Scientist: How does a nanobody grip a surface where oily side chains lie among charged ones? Covering the first kind is favorable, but burying the second without partners is costly. Our target is a polymerase nucleotidyl transferase domain-containing protein from Verrucomicrobiota.

Target: MNHATFSRKGGRARSLAKTIANRAKAVAYWEARRSGRATAARRRSPPPAPAVIGQLLADYCRRVGITRLELFGSTARGQAKAGSDVDLIATFRDNPGLRFFTMEDEMAAILGVPVHLLTRDAVDEMTNPYRRASILADAKEL

Starting nanobody: QVQLVETGGGLVQPGGSLRLSCTASGFDFELNSMTWYRQAPGKQRELVAVIGRDGSMRNYTDSVRGRFTISRDNTKNMVYLQMNSLKPEDTAVYYCNVKGSSSWGQGTQVTVSS

This is the structural model for those sequences.
Amino acid sequence: MNHATFSRKGGRARSLAKTIANRAKAVAYWEARRSGRATAARRRSPPPAPAVIGQLLADYCRRVGITRLELFGSTARGQAKAGSDVDLIATFRDNPGLRFFTMEDEMAAILGVPVHLLTRDAVDEMTNPYRRASILADAKEL
Amino acid sequence: QVQLVETGGGLVQPGGSLRLSCTASGFDFELNSMTWYRQAPGKQRELVAVIGRDGSMRNYTDSVRGRFTISRDNTKNMVYLQMNSLKPEDTAVYYCNVKGSSSWGQGTQVTVSS
């Protein structure tokens, strides 16, 4: 507990610099993998911690009109490993239309790992009630 | 290198149906949204439909909404476009692709003519 207070300035600055450097490597890997220049099974980065995900995406969410962002899946359960996707549910102020599909790639570029993005409306409208219930049981607000 | 093979086009009457297929390789198919485009003679290529990674997110350009259905099978690296209630203005070469790729398949010709 006091560890966090002691680390606020020095530890946070070093942690942010380390996060930026690790993110740059992960972004470069994701770009190569998406374009087919790297094999899927090779050299995967684990997702960032949930608090870091929220921090990295906060400005993006404001720019694109996401009013609420939630994690689900293995990252939300604390079970993410190398190669895990970041699974997200976004609530939008206004319907994003076709721009939604560019947002998934843009978030992946920010996080440096694959992103699986759903809208809250799509989750609510899922016809498979077991999948809907599983997603909602995992959901963790960022 | 991205490779895309489109099939299923043909000549149909207005009101008819066609099902297009796209086989994709050279990238991590299951990690990417997939898009159908079309290009009519003398026009720029335009977006028709897009489908997210697991198939649960789908959207369409307004002119085809309610008539076309995009789907995918990640076990086969395939994307489909079911086209119903076809109109002459749907006449075009149809292509599938993945965002960021400059590689295109040959496309498949759809012709709707009375």

Colleague: All structures and binding effects here come from computation, not measurement. Numbering runs sequentially along each chain, without an antibody scheme.

Scientist: The binder's L31, in CDR1, rests against target W30, R33 and P114. Its N59, in CDR2, touches target L98 and hydrogen-bonds to the G97 backbone. How does L31P/N59S change predicted affinity?

Colleague: It holds steady, so the starting design remains the current lead. The pose shifts, P31 has no lasting contact, and binder D28 loses its salt bridge. S59 keeps asparagine's contacts and adds target F101. The lost contacts may be dispensable, or offset by gains.

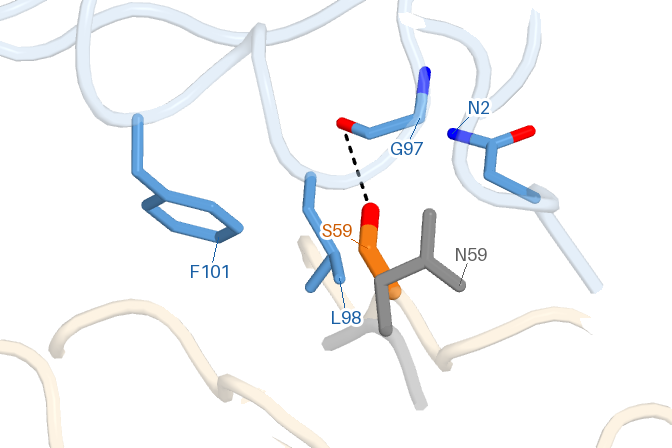
N59S near target G97, L98 and F101, with the old side chain gray, the new one orange and target residues blue. The close-ups each come from a single predicted structure, whose polar contacts are dashed; a bond that most other predictions lack is treated as absent in the text.

Scientist: In CDR1, D28 forms a salt bridge with target R33, and S33 hydrogen-bonds to target E104. Is D28E/S33A a worse binder than the current lead?

Colleague: Yes, it is predicted to bind worse, with no reliable placement. Alanine lacks the hydrogen-bonding hydroxyl and glutamate moves the charge outward; either might be responsible.

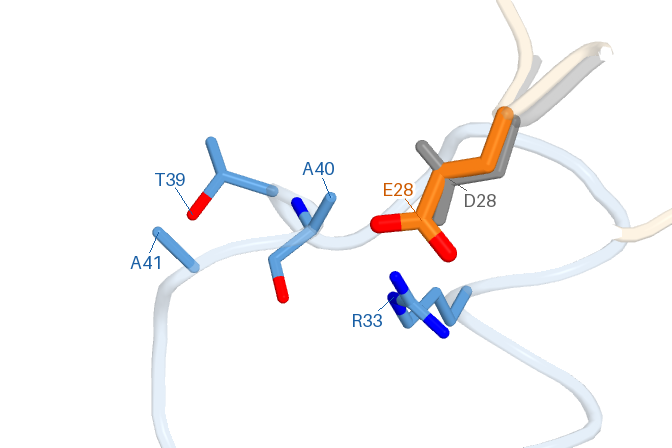
D28E overlaid on the earlier pose, near target R33, T39, A40 and A41.

Scientist: G26 in CDR1 grazes target S35 and G36. R53 in CDR2 pairs with target D85, lies against E104 and H116, and hydrogen-bonds to the V115 backbone. Is G26Y/R53Y an upgrade?

Colleague: No, it is a predicted downgrade, and its pose is uncertain. Removing a positive charge beside the target's acidic residues is a plausible cost.

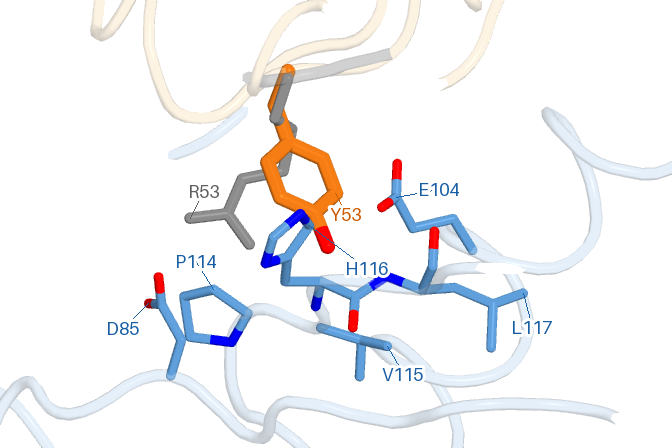
R53Y overlaid on the earlier pose, near target D85, E104, V115 and H116.

Scientist: What would you expect from D28M/R53Y, replacing that arginine along with the aspartate that pairs with target R33?

Colleague: Probably weaker binding, again without a dependable pose. Neither replacement can form a salt bridge. Both R53Y mutants suggest that arginine matters, though neither isolates it.

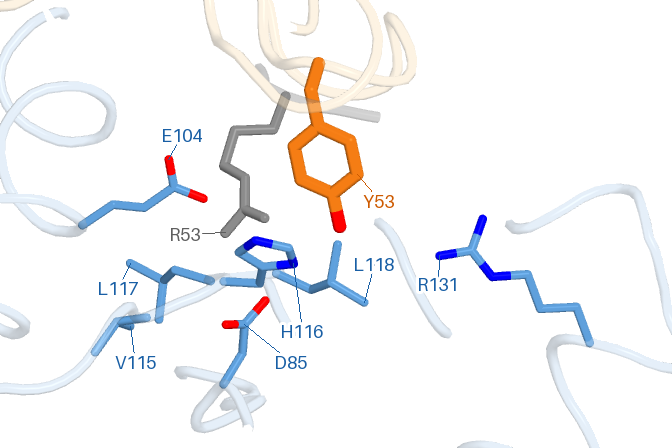
R53Y among target D85, E104, H116 and R131.

Scientist: L31K/N59R puts positive charges where the binder meets target W30, R33 and P114, and target G97 and L98, respectively. What happens to predicted affinity?

Colleague: It stays about level, and the mutant is not kept. K31 finds no stable partner, while R59 lies against target G97, L98 and F101. With both proline and lysine tolerated, L31 looks unlikely to be an anchor.

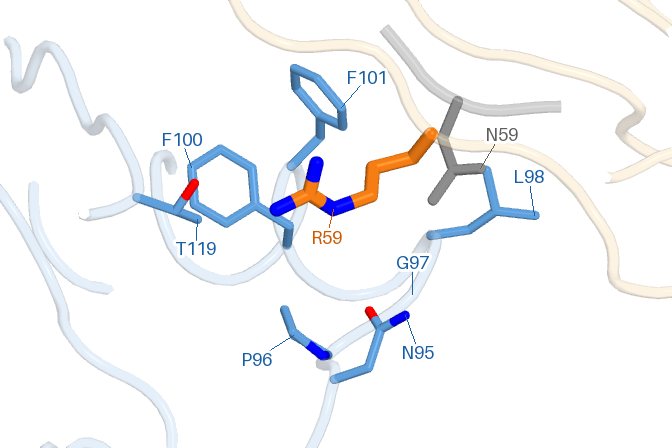
N59R beside target G97, L98, F100 and F101.

Scientist: In CDR2, V50 touches target F101, and M57 spans target F100, F101, L118, T119 and A122. Does V50Q/M57V bind worse?

Colleague: No, it is predicted to bind better and becomes the current lead. Q50 reaches target L98 and F101, and V57 keeps target F100, F101 and L118. Binder S33 now meets F101 too, while binder D28 loses its salt bridge. Compact valine may cover this oily patch with less flexibility to surrender than methionine, but either mutation could supply the gain.

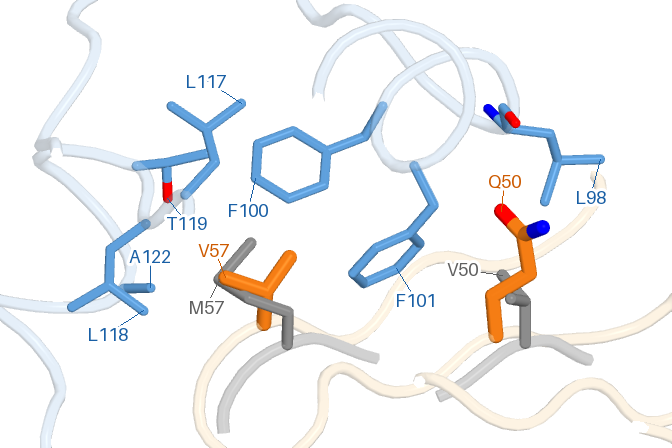
V50Q/M57V with target L98, F100, F101 and L118.

Scientist: Both S33 and V57 of the binder now touch target F101, with V57 also on target F100 and L118. Is S33M/V57Y an upgrade?

Colleague: No, it is a large predicted downgrade. The pose is unresolved, so crowding of the target's rings by longer side chains is only a guess.

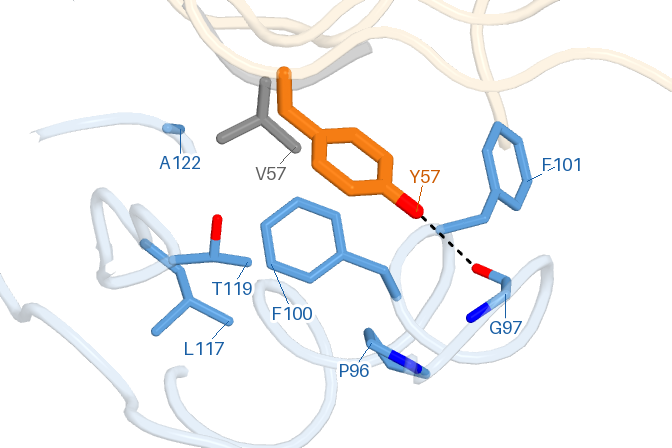
V57Y near target F100, F101, T119 and A122.

Scientist: What about S33G/D54A, trimming the serine on target F101 and the CDR2 aspartate that pairs with target R131?

Colleague: Expect much weaker binding, with no trustworthy pose. Alanine cannot balance the arginine's charge, and glycine may loosen the binder's backbone.

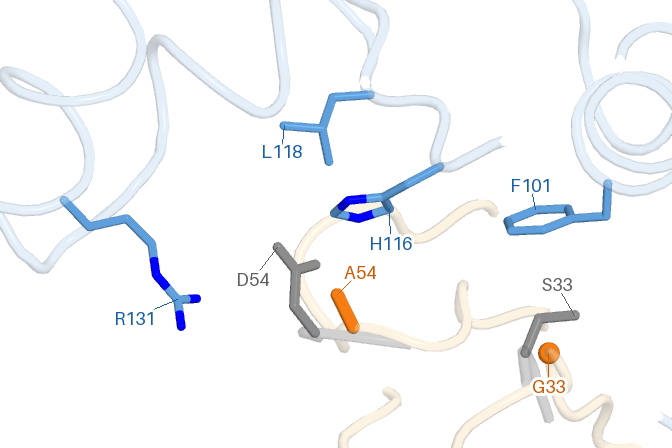
S33G/D54A with target F101, H116, L118 and R131.

Scientist: Binder S33 sits against target F101, and binder N59 against target G97. How does predicted affinity respond to S33I/N59Q?

Colleague: It rises sharply, making this the current lead. I33 contacts target F101, and Q59 reaches target F100 as well as G97. Binder R53 switches its salt bridge from target D85 to E104, and binder K99 gains contact with F101. Isoleucine probably covers that ring better and glutamine adds reach, though their contributions cannot be separated.

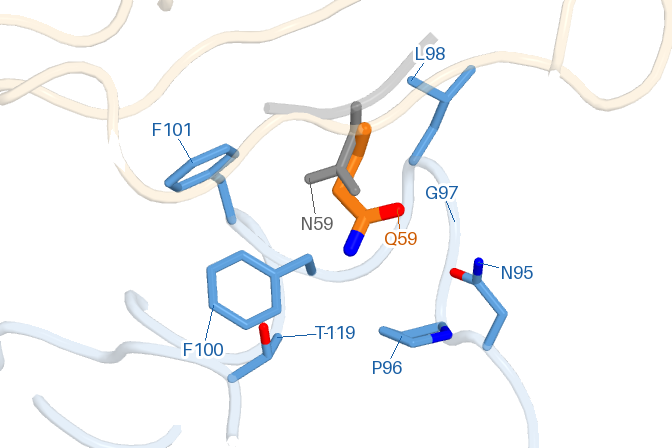
N59Q beside target G97, L98, F100 and F101.

Scientist: In CDR2, G52 just brushes target F101, and D54 pairs with target R131. Is G52R/D54F worse than the current lead?

Colleague: Yes, predicted binding is far worse, and no clear pose emerges. Arginine may not fit where glycine sits, and phenylalanine cannot keep the charge pair.

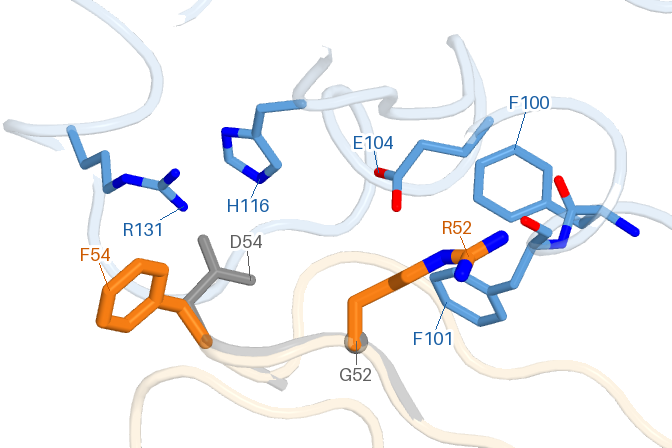
G52R/D54F overlaid on the earlier pose, near target F101, E104, H116 and R131.

Scientist: S56 in CDR2 hydrogen-bonds to target R131. K99 in CDR3 lies along target F101 and pairs with target D105. Is S56F/K99W an upgrade?

Colleague: No, it is a computed downgrade. F56 meets target L118, M126 and R131. W99 leans on target R34, makes a backbone hydrogen bond to it, and hydrogen-bonds to target D105. These additions apparently fail to repay the loss of serine's hydrogen bond and lysine's salt bridge and ring contact.

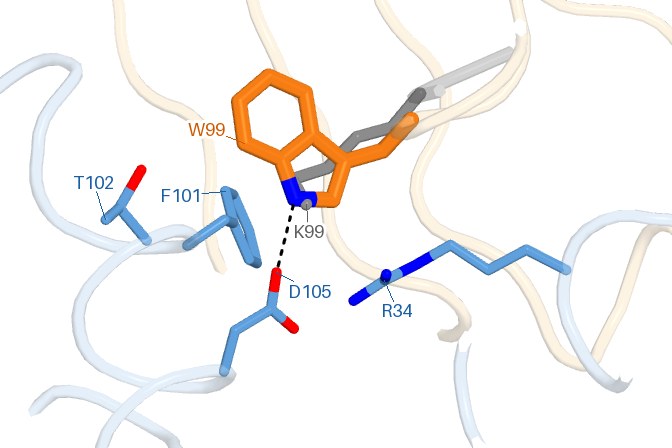
K99W among target R34, F101, T102 and D105.

Scientist: Binder I33 rests on target F101, which binder G52 only skims. What would you expect from I33V/G52V?

Colleague: Much weaker binding is likely, and the placement is uncertain. Valine might cover too little at 33, or take too much room at 52.

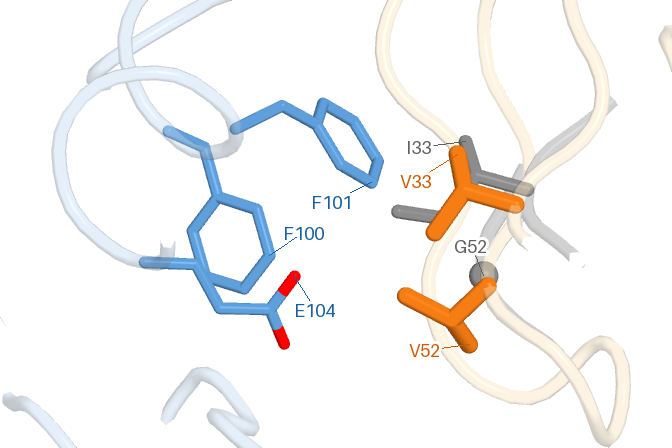
I33V/G52V near target F100, F101 and E104.

Scientist: G52F/G100Y replaces that glycine beside target F101 and a CDR3 glycine that grazes target R34. How does predicted affinity change?

Colleague: It falls steeply, without a credible pose. Every G52 replacement accompanies a large loss, hinting at tight space or a backbone shape that needs glycine, although none comes alone.

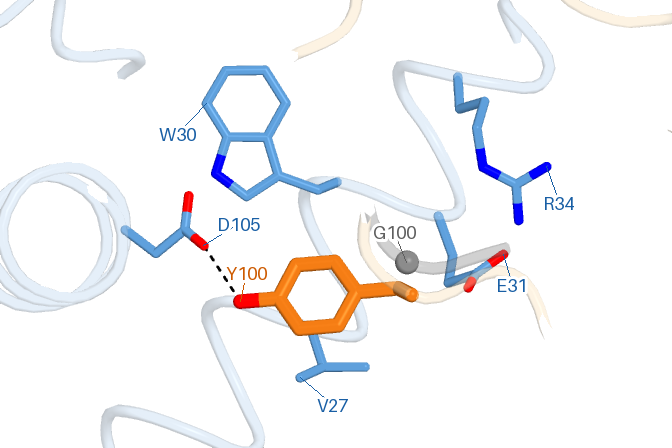
G100Y near target W30, E31, R34 and D105.

Scientist: Binder V57 covers target F100, F101 and L118, while V98 in CDR3 hardly reaches target R34. Does V57D/V98T bind worse?

Colleague: Yes, far worse in the prediction. D57 still touches both rings, adds target A122, and hydrogen-bonds to the side chain and backbone of target T119. T98 makes no consistent contact. Stripping water from a carboxylate in this oily patch probably costs more than those bonds return.

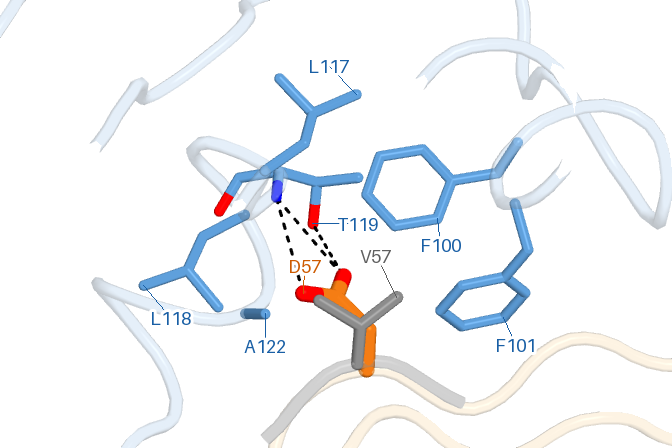
V57D among target F100, F101, L118, T119 and A122.

Scientist: The binder's I33 and Q50 both touch target F101. Is I33W/Q50W an upgrade?

Colleague: No, it is a severe predicted downgrade. There is no reliable pose to explain it, but two tryptophans may overcrowd the same ring.

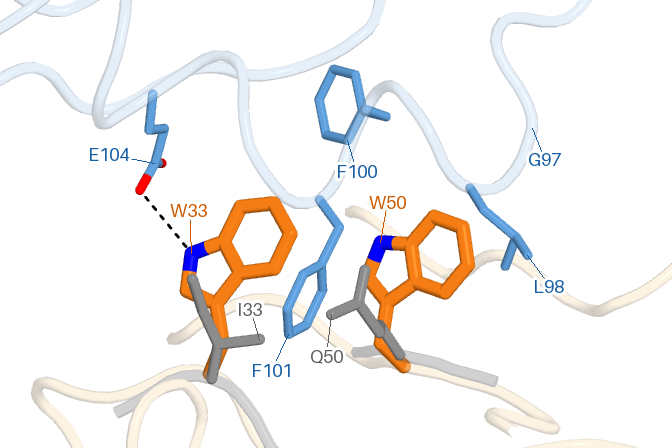
I33W/Q50W near target L98, F100, F101 and E104.

Scientist: Which design comes out best overall?

Colleague: The one carrying S33I/V50Q/M57V/N59Q, predicted to bind far better than the start, with a confidently modelled interface.

Its sequence: QVQLVETGGGLVQPGGSLRLSCTASGFDFELNIMTWYRQAPGKQRELVAQIGRDGSVRQYTDSVRGRFTISRDNTKNMVYLQMNSLKPEDTAVYYCNVKGSSSWGQGTQVTVSS

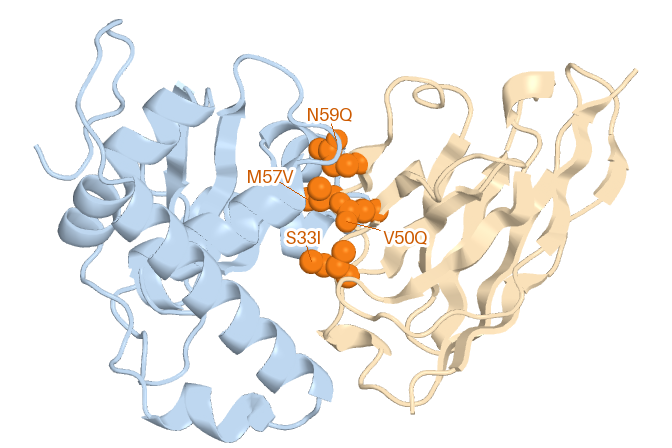
The final complex, with the target pale blue, the binder pale orange and the S33I/V50Q/M57V/N59Q side chains as orange spheres.

Scientist: What does this target want from a binder?

Colleague: The predictions favor close coverage of target F100 and F101 by moderately sized side chains. On the binder, that means branched hydrophobic I33 and V57, neutral Q50 and Q59, and framework L47 against target L98. Around that center they favor complementary polar groups: binder R53 with target E104, binder D54 and S56 with target R131, and binder K99 with target D105.

They also favor keeping the binder's G52, and avoiding bulky aromatics at 33, 50 and 57, a negative charge at 57, and loss of those surrounding salt bridges. Since the mutations all come in pairs, each preference at a single position remains an inference.